A nanobody against the head-to-tail stopper

The target, the head-to-tail stopper protein, is represented by this sequence: MQVRKRPVVVEARQTGVDYDIDCEILAWSGGKLRHPDETEPNELFVIPTLEGQMVVSSGDWVIQGVKGEFYPCKPDIFAESYEEVTV

The starting binder is a nanobody with this sequence: QWQLVESGGGLVQAGGSLRLSCTASGFTVSDYATGWYRQTAGNEREWVAFITSSGKTLYADSVKGRFTISRDNAKNTVYLQMNSLKPEDTAVYYCAAVHYETFTLSWGQGTPVTVSS

The two are predicted to dock like this:
Amino acid sequence: MQVRKRPVVVEARQTGVDYDIDCEILAWSGGKLRHPDETEPNELFVIPTLEGQMVVSSGDWVIQGVKGEFYPCKPDIFAESYEEVTV
Amino acid sequence: QWQLVESGGGLVQAGGSLRLSCTASGFTVSDYATGWYRQTAGNEREWVAFITSSGKTLYADSVKGRFTISRDNAKNTVYLQMNSLKPEDTAVYYCAAVHYETFTLSWGQGTPVTVSS
Repeated sequence: MQVRKRPVVVEARQTGVDYDIDCEILAWSGGKLRHPDETEPNELFVIPTLEGQMVVSSGDWVIQGVKGEFYPCKPDIFAESYEEVTV
Repeated sequence: QWQLVESGGGLVQAGGSLRLSCTASGFTVSDYATGWYRQTAGNEREWVAFITSSGKTLYADSVKGRFTISRDNAKNTVYLQMNSLKPEDTAVYYCAAVHYETFTLSWGQGTPVTVSS
């Protein structure tokens, strides 16, 4: 069976552009900051998901899915999978 | 290095108000996102509010309309005005600042707030 995925519109915001924007994304997504001992360079925060905590690294997109859930997406995957809606 | 000192916690009746203060040293509060977390026993610290370096205020849904964050740059101090307090607001309140370079938290020792019914 070959199928075509139905398009959906979701909100996405990119980290790594501006410090204050990163703080807004942290608040919007319900993300958790970690202690410096728990982080690698470029890691910003983690998002709790049903599959566990997912790391958001600088430059990653944070997406709010259709059910209101938040998850990160690498910038190269985002560029291949999403397009901006001009509405 | 960076220090954050909270004050203003205490015991208050439901429906009452408290104002928390957080005075910073070792950095300028207007250069960083600074704000408040709270923690109940046995739970992780919960974000409450931020004021960004540009002065934008952000709130958790559970406190919107009841809490107001503000900043006095001359005193290097951030405030949390807590109105219409509920027993579920009972927690230890921590002032926190987000480091620019590492995007990690510094926070103080906390100030306990108890809201009785």

Residues are numbered sequentially along each chain, not by an antibody scheme. All structures and binding changes described here are computational predictions, not observations.

The site centers on a helical stretch of the target, where the acidic Asp20 and Glu24 lie among Tyr19, Cys23, Leu26 and Ala27, with Leu33 on a nearby loop. The binder's second recognition loop, CDR2, meets the acidic residues, while CDR1 and CDR3 gather around target Tyr19. Each trial makes one change to the best design so far, initially the starting binder.

The first trial is S53W in CDR2, where serine hydrogen-bonds to target Asp20 through both backbone and side chain. Modeling suggests that the binder loses much of its affinity. No reliable pose emerges, but a largely nonpolar ring is probably a poor substitute for a hydroxyl beside a carboxylate.

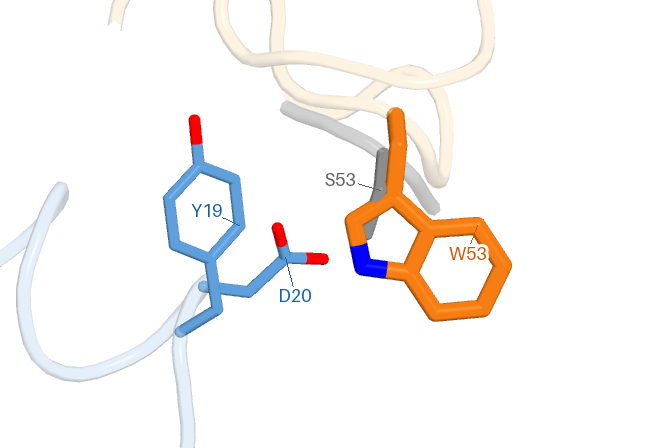
S53W beside target Tyr19 and Asp20, with the old side chain gray, the new one orange and target residues blue. Throughout, dashed lines are the polar contacts of just the one model drawn; a bond that most other predictions lack is treated as absent in the text.

T52V alters the neighboring CDR2 threonine, which rests against target Asp20. The change leaves predicted affinity about the same and is not kept. Valine holds that contact, although binder Trp107 parts from target His35. The two side chains are similar in shape, so the threonine hydroxyl seems to contribute little.

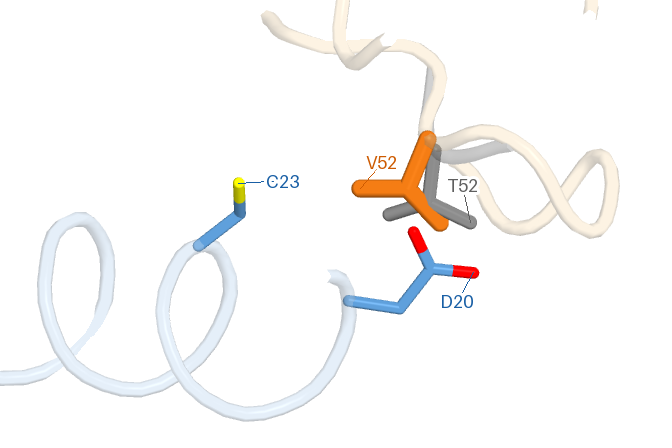
T52V with target Asp20 and Cys23.

S53L returns to the serine that hydrogen-bonds to target Asp20. Taken on its own, it appears to disfavor binding in the model. The resulting geometry is uncertain, though a leucine side chain has no way to replace the hydroxyl's hydrogen bond.

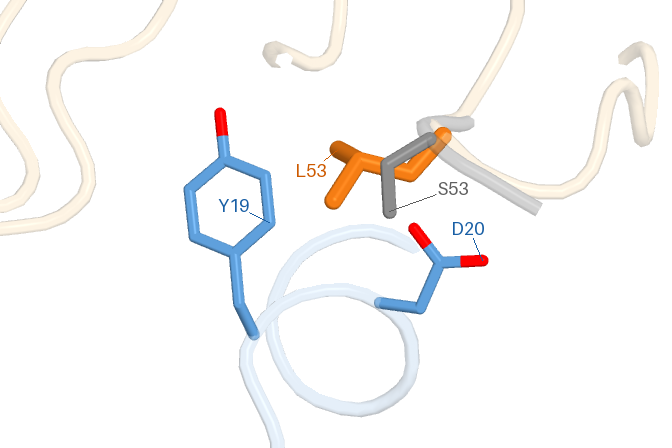
S53L with target Tyr19 and Asp20.

Binder Ser54, also in CDR2, makes its own backbone and side-chain hydrogen bonds to target Asp20. Introduce S54I and what you get is a decline in predicted binding. The variant cannot be placed with confidence; plausibly, isoleucine deprives the carboxylate of a polar partner.

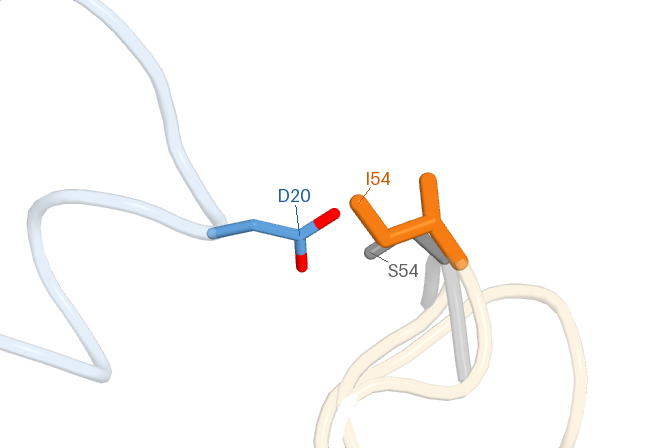
S54I with target Asp20.

A33L changes a CDR1 alanine that lies against target Tyr19 and Cys23 and makes a backbone hydrogen bond to the tyrosine. As a variant of the best design so far, it is predicted to be a far weaker binder. Its contacts are unresolved, but space this close to the helix may suit little more than a methyl group.

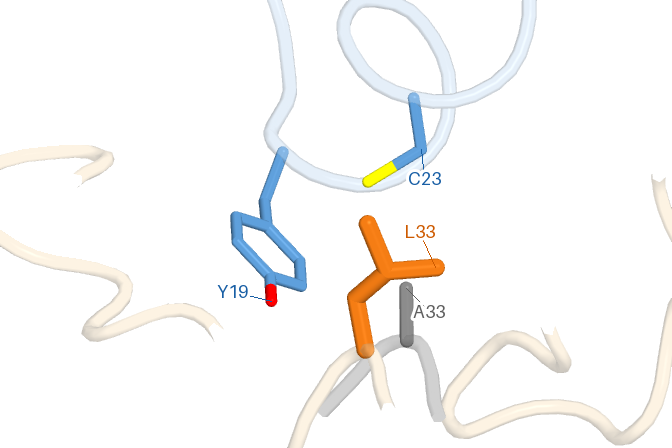
A33L with target Tyr19 and Cys23.

In CDR3, L105H replaces a leucine that touches target Leu33. Modeling suggests that the binder loses affinity. With no dependable structure, one can only infer that a polar imidazole is a poorer match for this hydrocarbon neighbor.

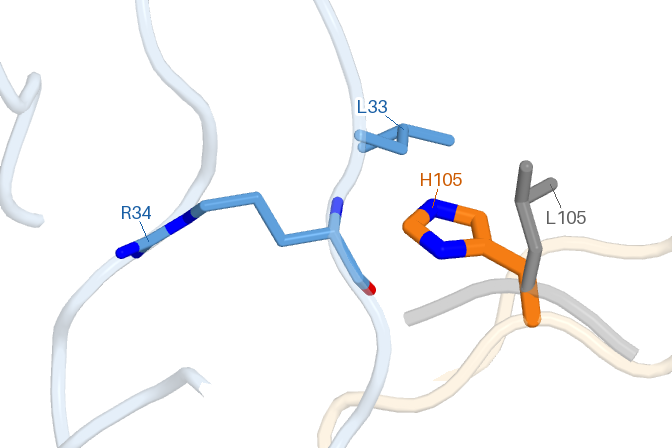
L105H laid onto the earlier design's pose, with target Leu33 and Arg34.

L58R replaces a CDR2 leucine lying across target Glu24 and Ala27. The change sharply decreases computed affinity, and the model settles on no clear arrangement. Losing a compact nonpolar contact may cost more than a positive charge near the glutamate can repay.

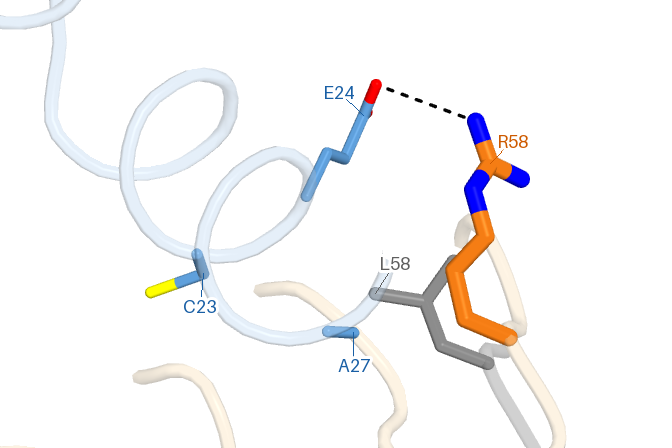
L58R with target Cys23, Glu24 and Ala27.

A33D revisits the alanine seated against target Tyr19 and Cys23. On its own, it appears to disfavor modeled binding strongly. No trustworthy pose is available, but aspartate would bring both extra bulk and a negative charge into a close contact near target Asp20.

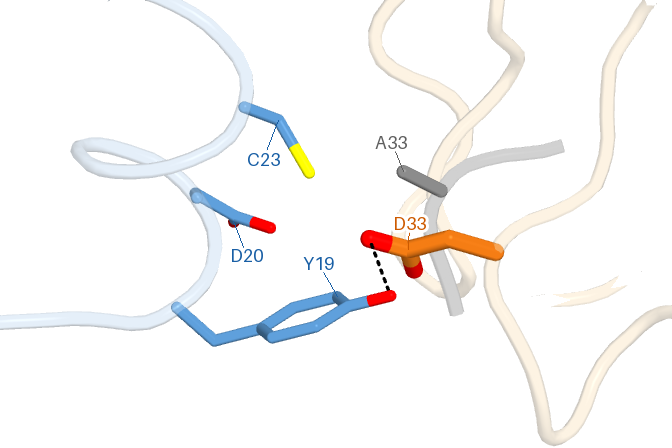
A33D with target Tyr19, Asp20 and Cys23.

Binder Phe103 in CDR3 nestles among target Tyr19, Asp22, Cys23, Leu33, Leu44 and Phe45. Introduce F103L and predicted binding declines. Where the leucine sits is unclear, though it probably fills this hollow less completely than a broad aromatic ring.

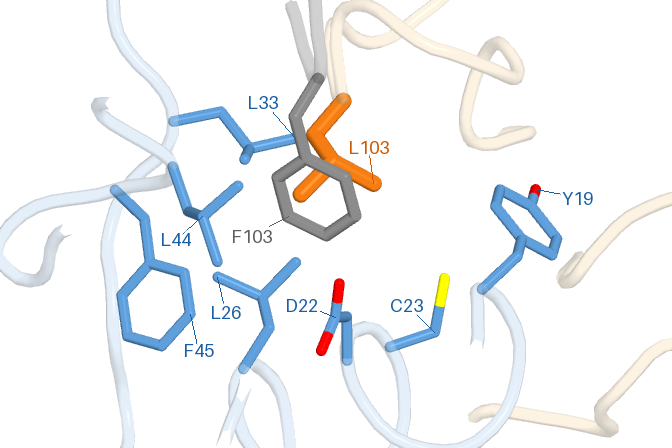
F103L with target Tyr19, Asp22, Cys23, Leu26, Leu33, Leu44 and Phe45.

T52L replaces the CDR2 threonine that touches target Asp20. This variant is predicted to be a stronger binder and becomes the best design so far. Leucine keeps that contact and extends to target Glu24, while binder Trp107 again leaves target His35. Since valine made little difference, the benefit likely comes from longer reach more than from removing the hydroxyl.

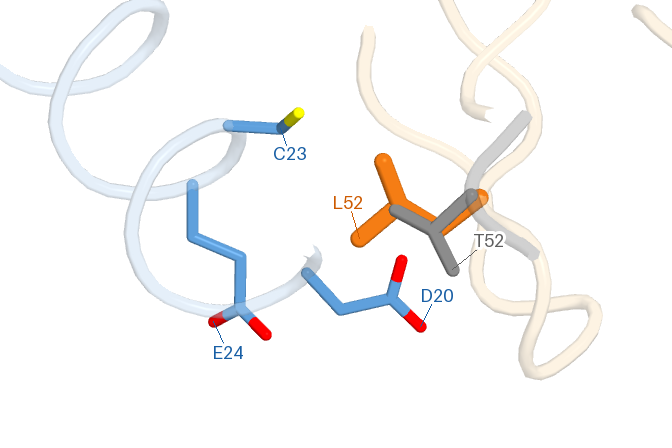
T52L with target Asp20, Cys23 and Glu24.

With binder Leu52 in place, S53R exchanges the serine hydrogen-bonded to target Asp20. Modeling suggests that the binder gains affinity, and the change is carried forward. Arginine preserves the backbone hydrogen bond, forms salt bridges with target Asp18 and Asp20, and lies along Tyr19 and Asp20, although binder Tyr32 loses touch with target Tyr19. The position evidently has room for a long side chain, and charge pairing probably supplies what tryptophan and leucine could not.

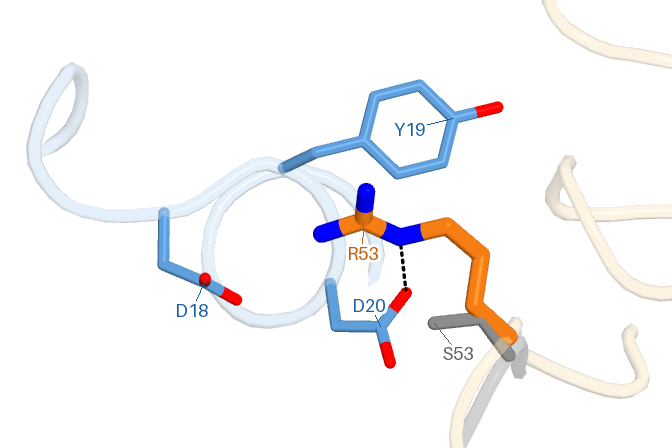
S53R with target Asp18, Tyr19 and Asp20.

L105P alters the CDR3 leucine next to target Leu33. The change increases predicted affinity and is also retained. Proline touches the same residue, so the contacts alone do not explain the gain. Its ring may steady the loop while keeping the contact nonpolar.

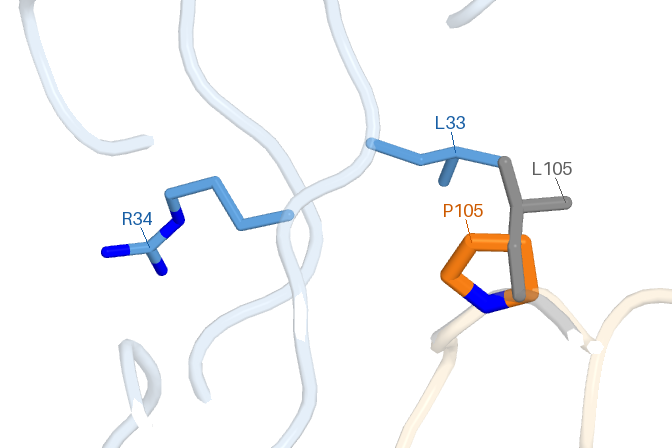
L105P with target Leu33 and Arg34.

A33W puts tryptophan in place of the CDR1 alanine that meets target Tyr19 and Cys23. Taken alone, it appears to disfavor binding greatly in the model. Tryptophan keeps the alanine's contacts and adds target Leu26 and Leu33, but binder Phe50 loses its hold on target Leu26. The ring likely disturbs existing packing, consistent with the poor showing of both other larger residues here.

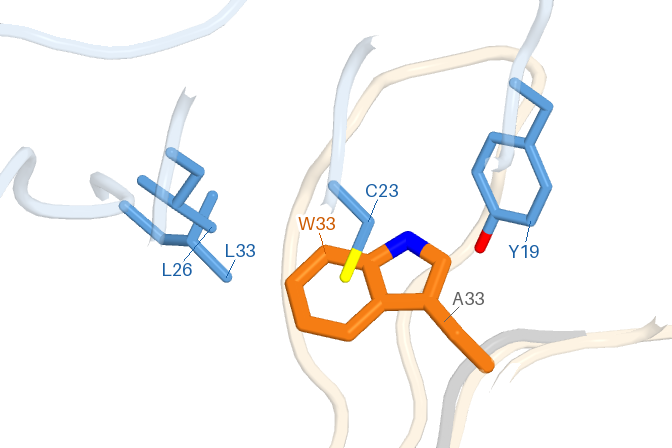
A33W with target Tyr19, Cys23, Leu26 and Leu33.

In the best design so far, Val98 of CDR3 touches target Tyr19 and makes a backbone hydrogen bond to it. Introduce V98I and there is no real shift in predicted binding, so valine stays. Isoleucine preserves both interactions and also reaches target Leu33, apparently fitting without adding much.

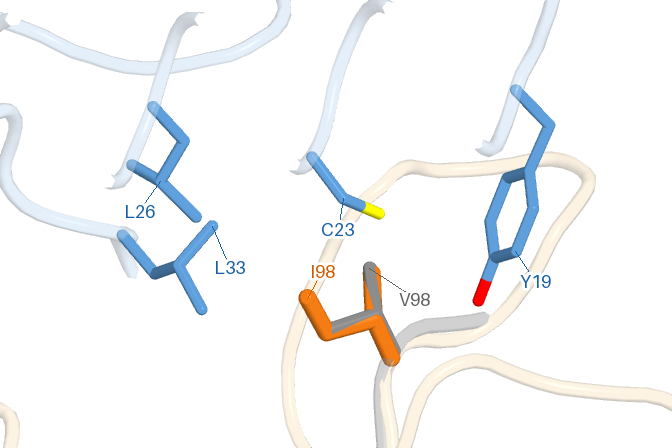
V98I with target Tyr19, Cys23, Leu26 and Leu33.

L52F changes the CDR2 leucine that now spans target Asp20 and Glu24. The variant is predicted to be a much weaker binder. Phenylalanine contacts target Cys23 and Glu24 instead, and binder Arg53 loses its salt bridge to target Asp18 along with its backbone hydrogen bond and packing at Asp20. The rigid ring seems to pull its neighbor out of position.

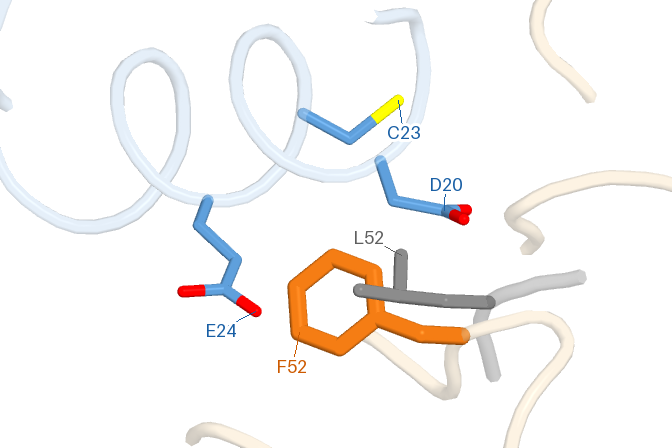
L52F with target Asp20, Cys23 and Glu24.

Y100V replaces a CDR3 tyrosine that leans on target Tyr19. Modeling suggests that the binder retains about the same affinity, and the change is not adopted. Valine still meets that residue, and binder Leu52 picks up target Cys23. An aromatic ring therefore seems dispensable at position 100.

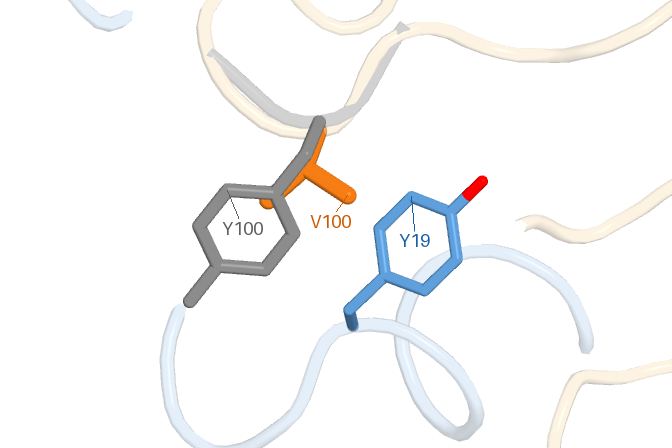
Y100V with target Tyr19.

V98F returns to the CDR3 valine that contacts target Tyr19 through its side chain and a backbone hydrogen bond. The change decreases predicted affinity. Phenylalanine keeps those interactions and adds target Leu26 and Leu33; binder Tyr37 also gains target Leu33, and binder Phe50 gains target Cys23 and Ala27. Binder Phe103, however, loses target Leu33, suggesting that the new ring competes for space that was already well used.

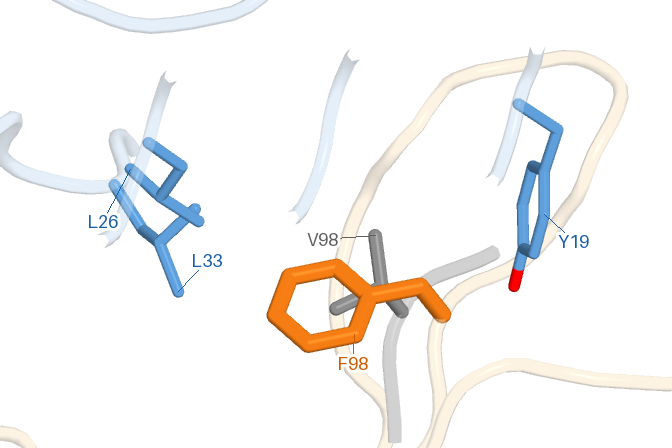
V98F with target Tyr19, Leu26 and Leu33.

The best design overall combines T52L, S53R and L105P. It has a confidently modeled interface and is predicted to bind far better than the starting nanobody. Its sequence is: QWQLVESGGGLVQAGGSLRLSCTASGFTVSDYATGWYRQTAGNEREWVAFILRSGKTLYADSVKGRFTISRDNAKNTVYLQMNSLKPEDTAVYYCAAVHYETFTPSWGQGTPVTVSS

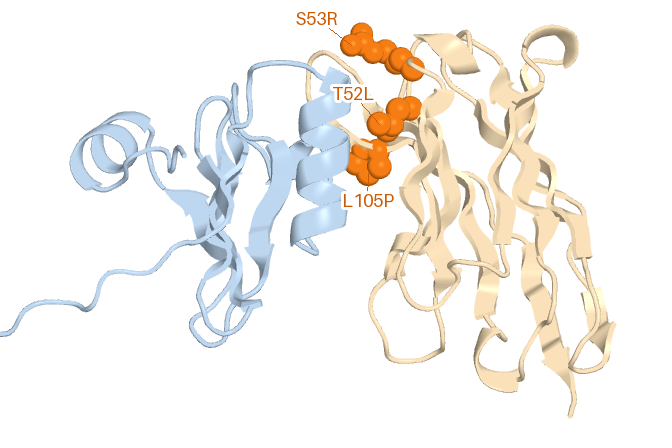
The final complex, with the target pale blue, the binder pale orange and the side chains changed by T52L, S53R and L105P as orange spheres.

Against this target, the predictions favor a CDR2 that answers the acidic patch with polar and positive groups: Arg53 for target Asp18 and Asp20, Ser54 for Asp20, and Lys56, which was never varied, for Glu24. Beside them, they favor leucine at binder positions 52 and 58. Around target Tyr19 and Leu33, the preferred binder has a small alanine at 33, valine or isoleucine at 98, phenylalanine at 103 and proline at 105, while position 100 accepts either tyrosine or valine.

The predictions disfavor hydrophobic replacements at binder positions 53 and 54, larger residues at 33, phenylalanine at 52 or 98, arginine at 58, leucine at 103 and histidine at 105. A side chain that reaches more of the target is not necessarily expected to bind better, especially when its neighbors give up their own contacts to accommodate it.